Recognition of an XRE-family regulator by a helical minibinder

A surface that mixes oily side chains with charged ones poses a double problem. A partner must cover the nonpolar groups closely while leaving each nearby charge either in water or paired with something complementary. The target here, a Sharpea transcriptional regulator with an XRE-family helix-turn-helix domain, presented such a surface across several helices and loops.

Target sequence: MSKNVNYNLGGRVKTLRENRGWSQEKLATKVGVTTAYLGDIERNTKNPTFHVITHIAQAFCMSLTEFFDEQILPSSDDLEFIDREIIQELSTFTDPMDKKSILKIILLIKSLQSTPDKKELE

The starting binder had 84 residues in three helices: SDAEERQELMNRHFFIFLRVLNALERILREGDLDEDLRREAEEIYRAIFYLDFDNTSPEEILELQERVLEFFLRYRRARARRQQ

All structures and binding effects described here were computed, not measured.

At the start, binder residues F14, F17, L18, L21, I48, F49 and F53 surrounded target F50. Binder I16, V20, L69 and F72 covered a second nonpolar patch, formed by target I86, I87, L90 and I105. Salt bridges joined binder R19, E66 and R79 to target E89, K104 and D83, respectively. Each round made one substitution in the template, meaning the best design so far, and was judged against it.

Round 1. The R19S variant was predicted to be a weaker binder than the template. In helix 1, the arginine had lain against target E89 and formed a salt bridge with it, whereas serine only grazed target I109. The binder shifted, and its H13, F15 and I16 lost contact with target F93, I72 and E89, respectively. The long, positive side chain had probably helped to seat the helix beside an acidic part of the target. R19 was retained.

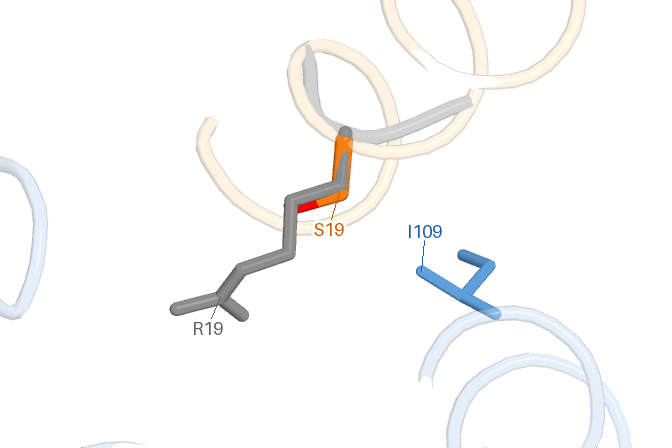
R19S near target I109, with the old binder laid onto the new pose, the old side chain in gray, the new one in orange and the target residue in blue. Only one of the repeated predictions is pictured each time, with dashes for its possible hydrogen bonds; some don't hold up in repeat predictions, and the text doesn't count them.

Round 2. L73N was tried in helix 3, and binding held steady in the model. Neither the leucine nor the polar asparagine made a persistent contact with the target, which may explain why the exchange cost nothing evident even though the pose moved. The template was unchanged.

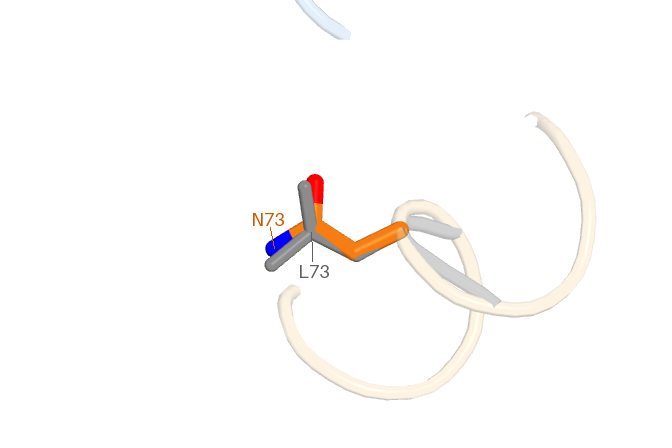
L73N, with the old binder laid onto the new pose and no target residue close enough to be drawn.

Round 3. Introduced into helix 1, R6F left the predicted affinity conserved. The arginine had no regular partner on the target. The phenylalanine reached target I109, and binder F15 gained contact with target F68. This additional nonpolar packing apparently offered no net advantage, and the substitution was not adopted.

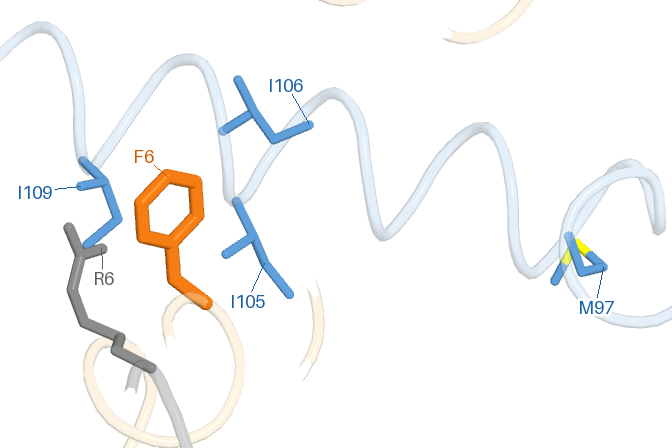
R6F with target M97, I105, I106 and I109.

Round 4. The F14I variant was about equal to the template in computed binding. From helix 1, the aromatic ring had touched target F50, I53 and F68, while the smaller isoleucine reached only F50. Binder Q7 gained a hydrogen bond to target N47, and binder L18 and D54 met target L64 and K46, but binder Q65 and L69 parted from target F93 and L90. Gains and losses may have cancelled, and the template stayed as it was.

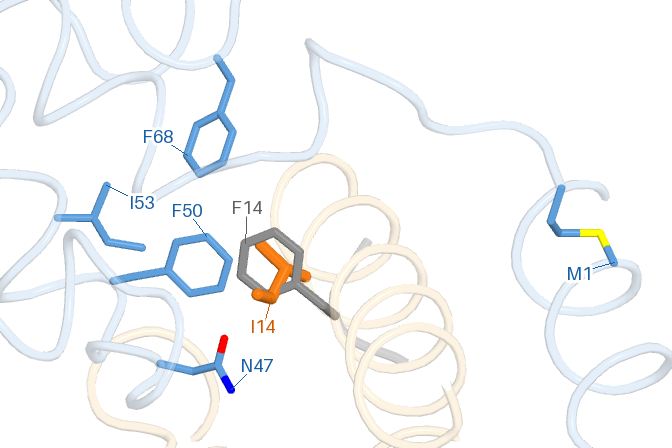
F14I with target M1, N47, F50, I53 and F68.

Round 5. With F72Q in helix 3, modelled binding stayed level. The ring had rested on target D83 and I86. In a shifted pose, glutamine lay against target L79 and hydrogen-bonded to its backbone. Binder I16 and V20 left target L90 and I86, and binder R19 lost its salt bridge to target E89. The new polar contact perhaps offered some compensation, but F72 was kept.

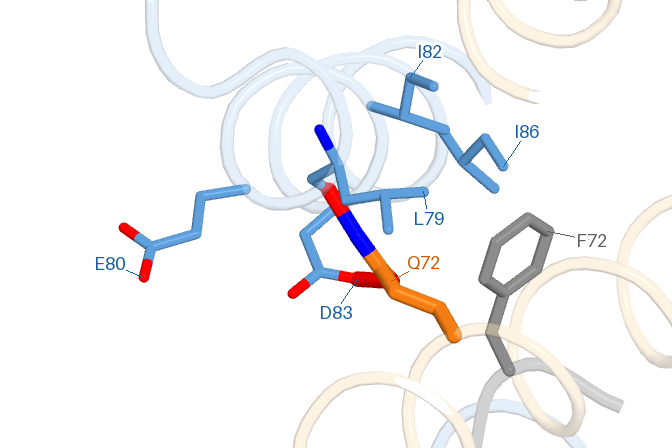
F72Q with target L79, E80, I82, D83 and I86.

Round 6. Placed in helix 1, R12L gave an essentially unchanged predicted affinity. Arginine had hydrogen-bonded to target T92 and the backbone of target E89, and had leaned on target F93. Leucine held no lasting contact. The pose moved, separating binder I16, R26 and Q65 from target E89, L79 and L90. The contacts did not explain why these losses were tolerated. The substitution was set aside.

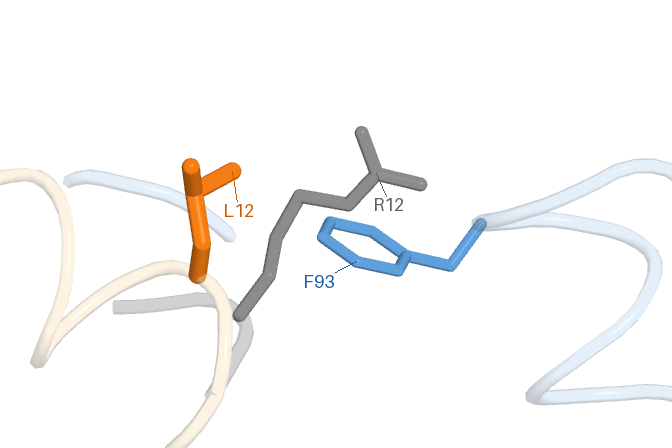
R12L near target F93, with the old binder laid onto the new pose.

Round 7. The Q7E variant was predicted to bind no differently from the template. This helix 1 glutamine had touched target K3 and hydrogen-bonded to its backbone. Glutamate, similar in shape but lacking the amide donor, only brushed target S2 and K3. A bond so near the end of the target chain was probably worth little. The template stood.

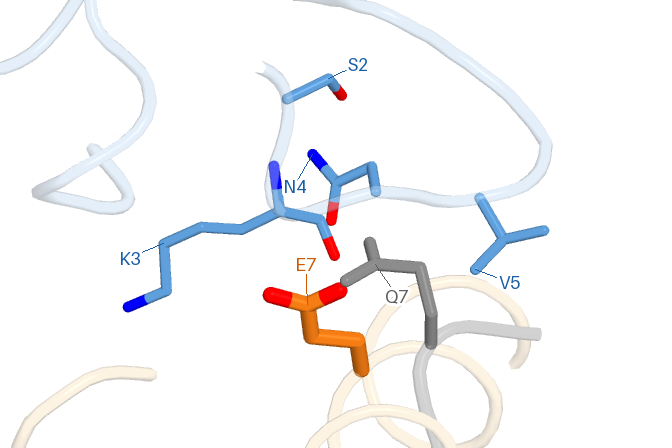
Q7E with target S2, K3, N4 and V5.

Round 8. M10F was tried in helix 1, and binding rose according to the model. Methionine had made no sustained contact, but phenylalanine settled against N47 in a target loop, and binder I16 gained contact with target I86. A flat ring can cover an amide and has less flexibility to lose than methionine, which plausibly accounted for the gain. M10F was carried forward in the new template.

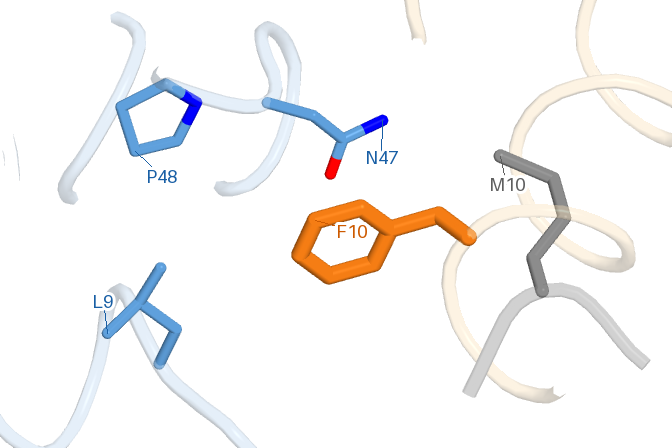
M10F with target L9, N47 and P48, the old binder being laid onto the new pose.

Round 9. Introduced into helix 3 of the binder, E70W conserved the computed affinity. Glutamate had lain against target L108, whereas tryptophan met target I105 in an altered pose. Binder I16 moved from target I86 to E85. Binder R19 exchanged its salt bridges with target E85 and E89 for hydrogen bonds to the backbone of target P74 and S76. The large ring seemed to rearrange the interface without strengthening it, and it was not kept.

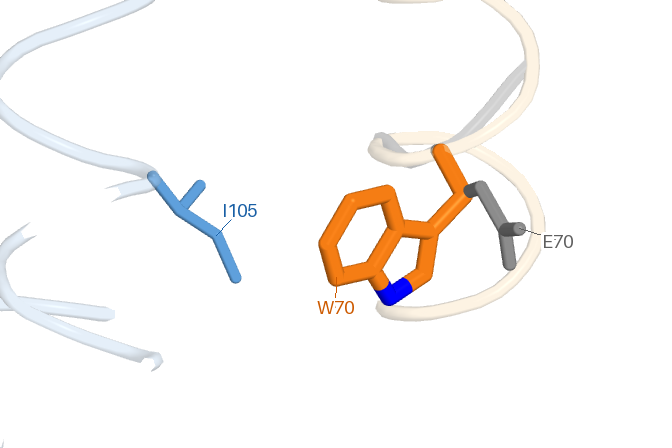
E70W beside target I105, with the old binder laid onto the new pose.

Round 10. The L18R variant matched the template in predicted binding. The helix 1 leucine had packed against target F50 and F68. Arginine preserved those contacts, added target L64 and formed a salt bridge with target E70. Binder R26 meanwhile moved its backbone hydrogen bond from target D77 to S75. The arginine's hydrocarbon stem presumably stood in for leucine while its charged tip found a partner. L18 remained in the template.

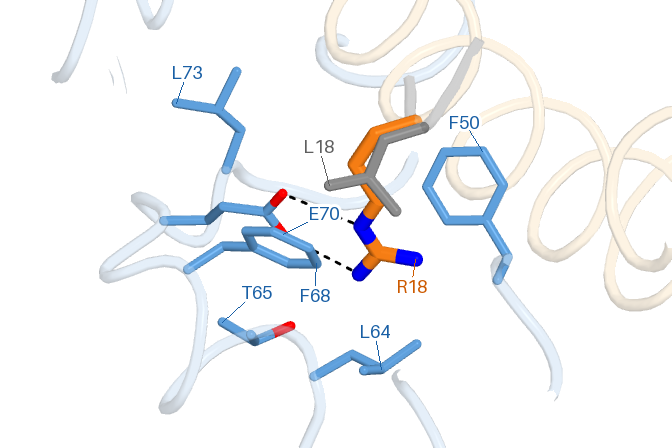
L18R with target F50, L64, T65, F68, E70 and L73.

Round 11. L18V was tried, and modelled binding dropped. Valine still touched target F50 and F68 and added target I72, while binder F14 gained target Y7, so the contacts alone did not explain the decline. Since leucine and arginine both served, the position may have needed a longer side chain, or one without the branching near the backbone that makes valine a poorer helix former. The substitution was rejected.

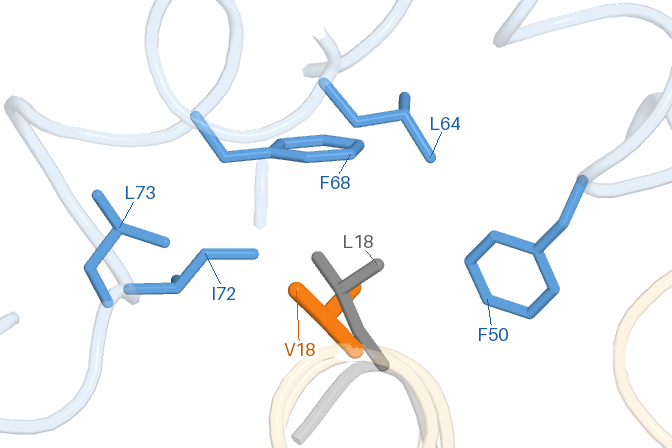
L18V with target F50, L64, F68, I72 and L73.

Round 12. Placed late in helix 3, R79P left the expected affinity intact. Arginine had formed salt bridges with target E80 and D83, and proline made no stable contact. Binder R26 and L62 also lost touch with target D77 and D98. Exposed ion pairs often contribute little, and proline may have been too near the binder's end to disrupt much of the helix. The template did not change.

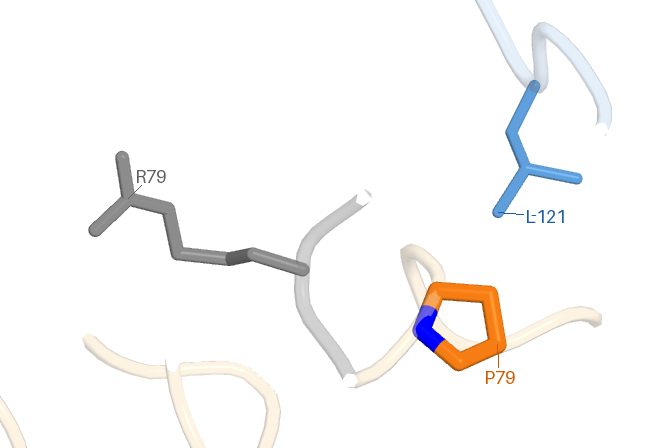
R79P and target L121, with the old binder laid onto the new pose.

Round 13. The F14I variant, now made with F10 present, was predicted to be a stronger binder than the template. Isoleucine gave up the ring's contact with target I53 but kept target F50 and F68. Binder F10 gained target L9, while binder L62 left target D98. The same substitution had been neutral alongside M10 in round 4. Binder positions 10 and 14 lay a helical turn apart, so the smaller residue may have given F10 room to settle. F14I joined M10F in the template.

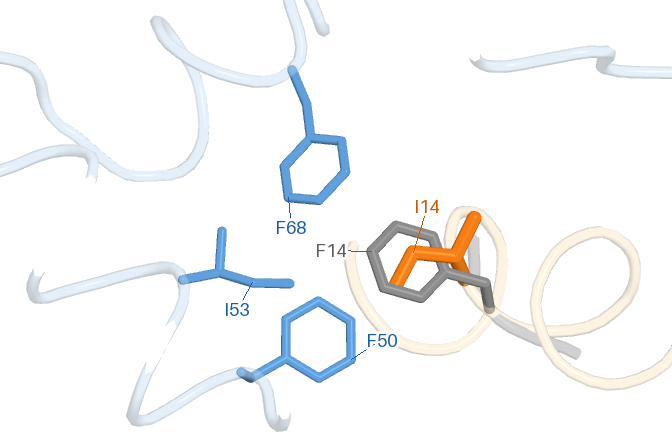
F14I with target F50, I53 and F68.

Round 14. With R77I in helix 3, binding held steady according to the model. The arginine's hydrogen bond to the backbone of target L112 gave way to a glancing contact with target S111. As the pose shifted, binder I16 and R19 left target E89, the former for target E85 and the latter for target D78 and the S76 backbone. Binder R12 lost target F93. The exchanges appeared to balance, and R77 was retained.

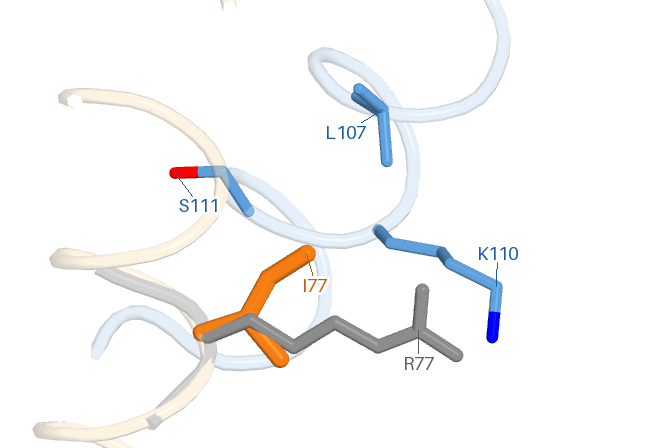
R77I with target L107, K110 and S111, the old binder being laid onto the new pose.

Round 15. Introduced into helix 3, F72H preserved the predicted affinity. Phenylalanine had covered target D83 and I86, whereas histidine lay against target L79 and D83 and hydrogen-bonded to the latter. The binder moved, bringing its I16 and R19 away from target E89 toward target F81, I82 and E85. As with glutamine, a hydrogen bond may have offset lost nonpolar packing. The substitution was not adopted.

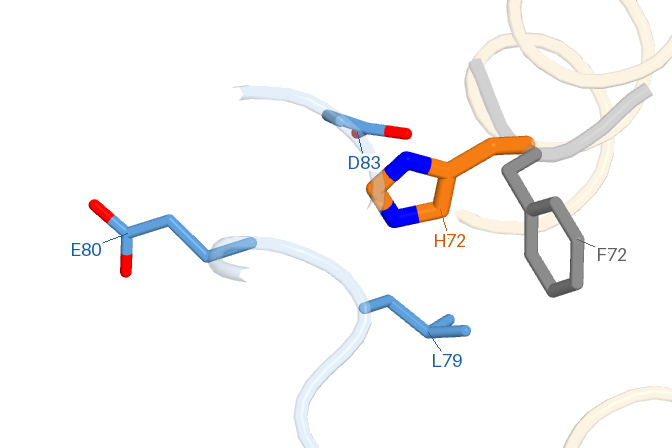
F72H with target L79, E80 and D83, the old binder being laid onto the new pose.

Round 16. The R79M variant was on a par with the template in computed binding. In this template the helix 3 arginine only skimmed target L79, E80 and D83, and methionine found no regular partner. Binder R12 replaced R19 in the salt bridge to target E89, and binder Q65 and F72 lost target L90 and I86. Like the proline result, this suggested that binder position 79 contributed little. The template stood.

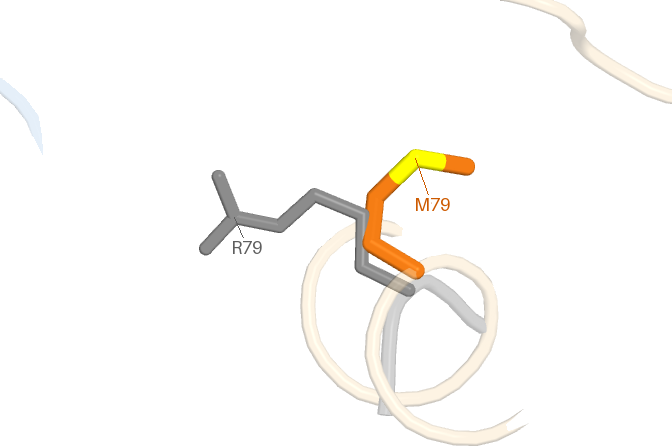
R79M, with the old binder laid onto the new pose and no target residue near enough to be shown.

Round 17. A23V was tried in helix 1, and modelled binding stayed about the same. Alanine had scarcely reached target I82 and I86, while valine packed against target D78 and I82. The pose shifted, binder R12 again took over target E89 from binder R19, and binder R12 and Q65 lost target F93 and L90. These losses may have absorbed any benefit of the added bulk, and A23 was kept.

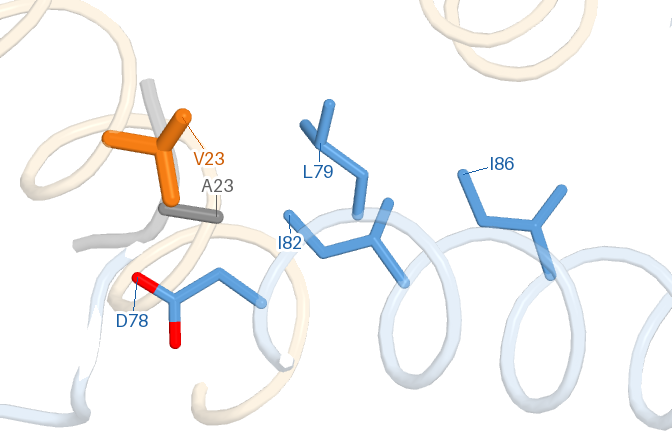
A23V with target D78, L79, I82 and I86.

The best design overall was that of round 13, carrying M10F and F14I. It was predicted to bind better than the starting design, and its interface was modelled with confidence.

Final sequence: SDAEERQELFNRHIFIFLRVLNALERILREGDLDEDLRREAEEIYRAIFYLDFDNTSPEEILELQERVLEFFLRYRRARARRQQ

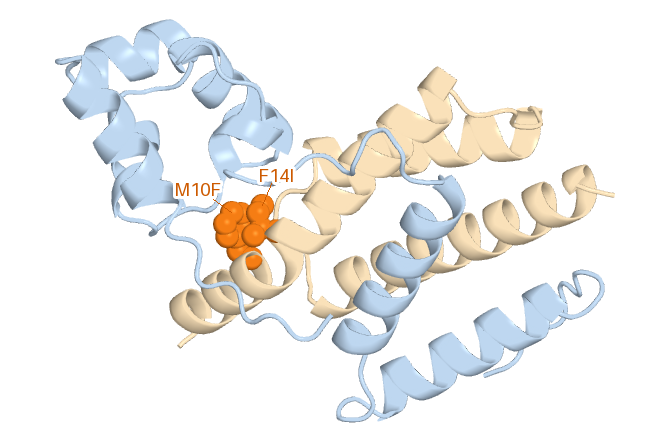
The whole final complex, with the target in pale blue, the binder in pale orange and the M10F and F14I side chains as orange spheres.

Taken together, the predictions favored a binder that enclosed target F50 and F68 in nonpolar side chains of suitable shape. The preferred combination was an aromatic ring at binder position 10, against target L9 and N47, with the smaller isoleucine at 14, which helped only when that ring was present. Position 18 did best with a side chain longer than valine, either leucine or an arginine able to reach target E70.

Binder F17, L21, I48, F49 and F53 completed the enclosure of target F50, with backbone hydrogen bonds from binder F49 to target F50 and H51, while binder D54 held target N47. Binder I16, V20 and L69 covered the patch around target I86 and L90. These positions were never varied, so their roles rested on the modelled structures alone.

The substitutions to avoid, by these predictions, were valine at binder position 18 and serine at 19. Arginine was favored at 19, although its salt bridge to target E89 was lost in several neutral rounds and so was probably not its whole contribution. Binder position 72 tolerated polar residues that found hydrogen bonds, and positions 6, 7, 12, 23, 70, 73, 77 and 79 accepted the substitutions tried without benefit. Adding nonpolar bulk was therefore no general remedy, and the predicted gains came from fitting neighboring side chains together beside target N47 and F50.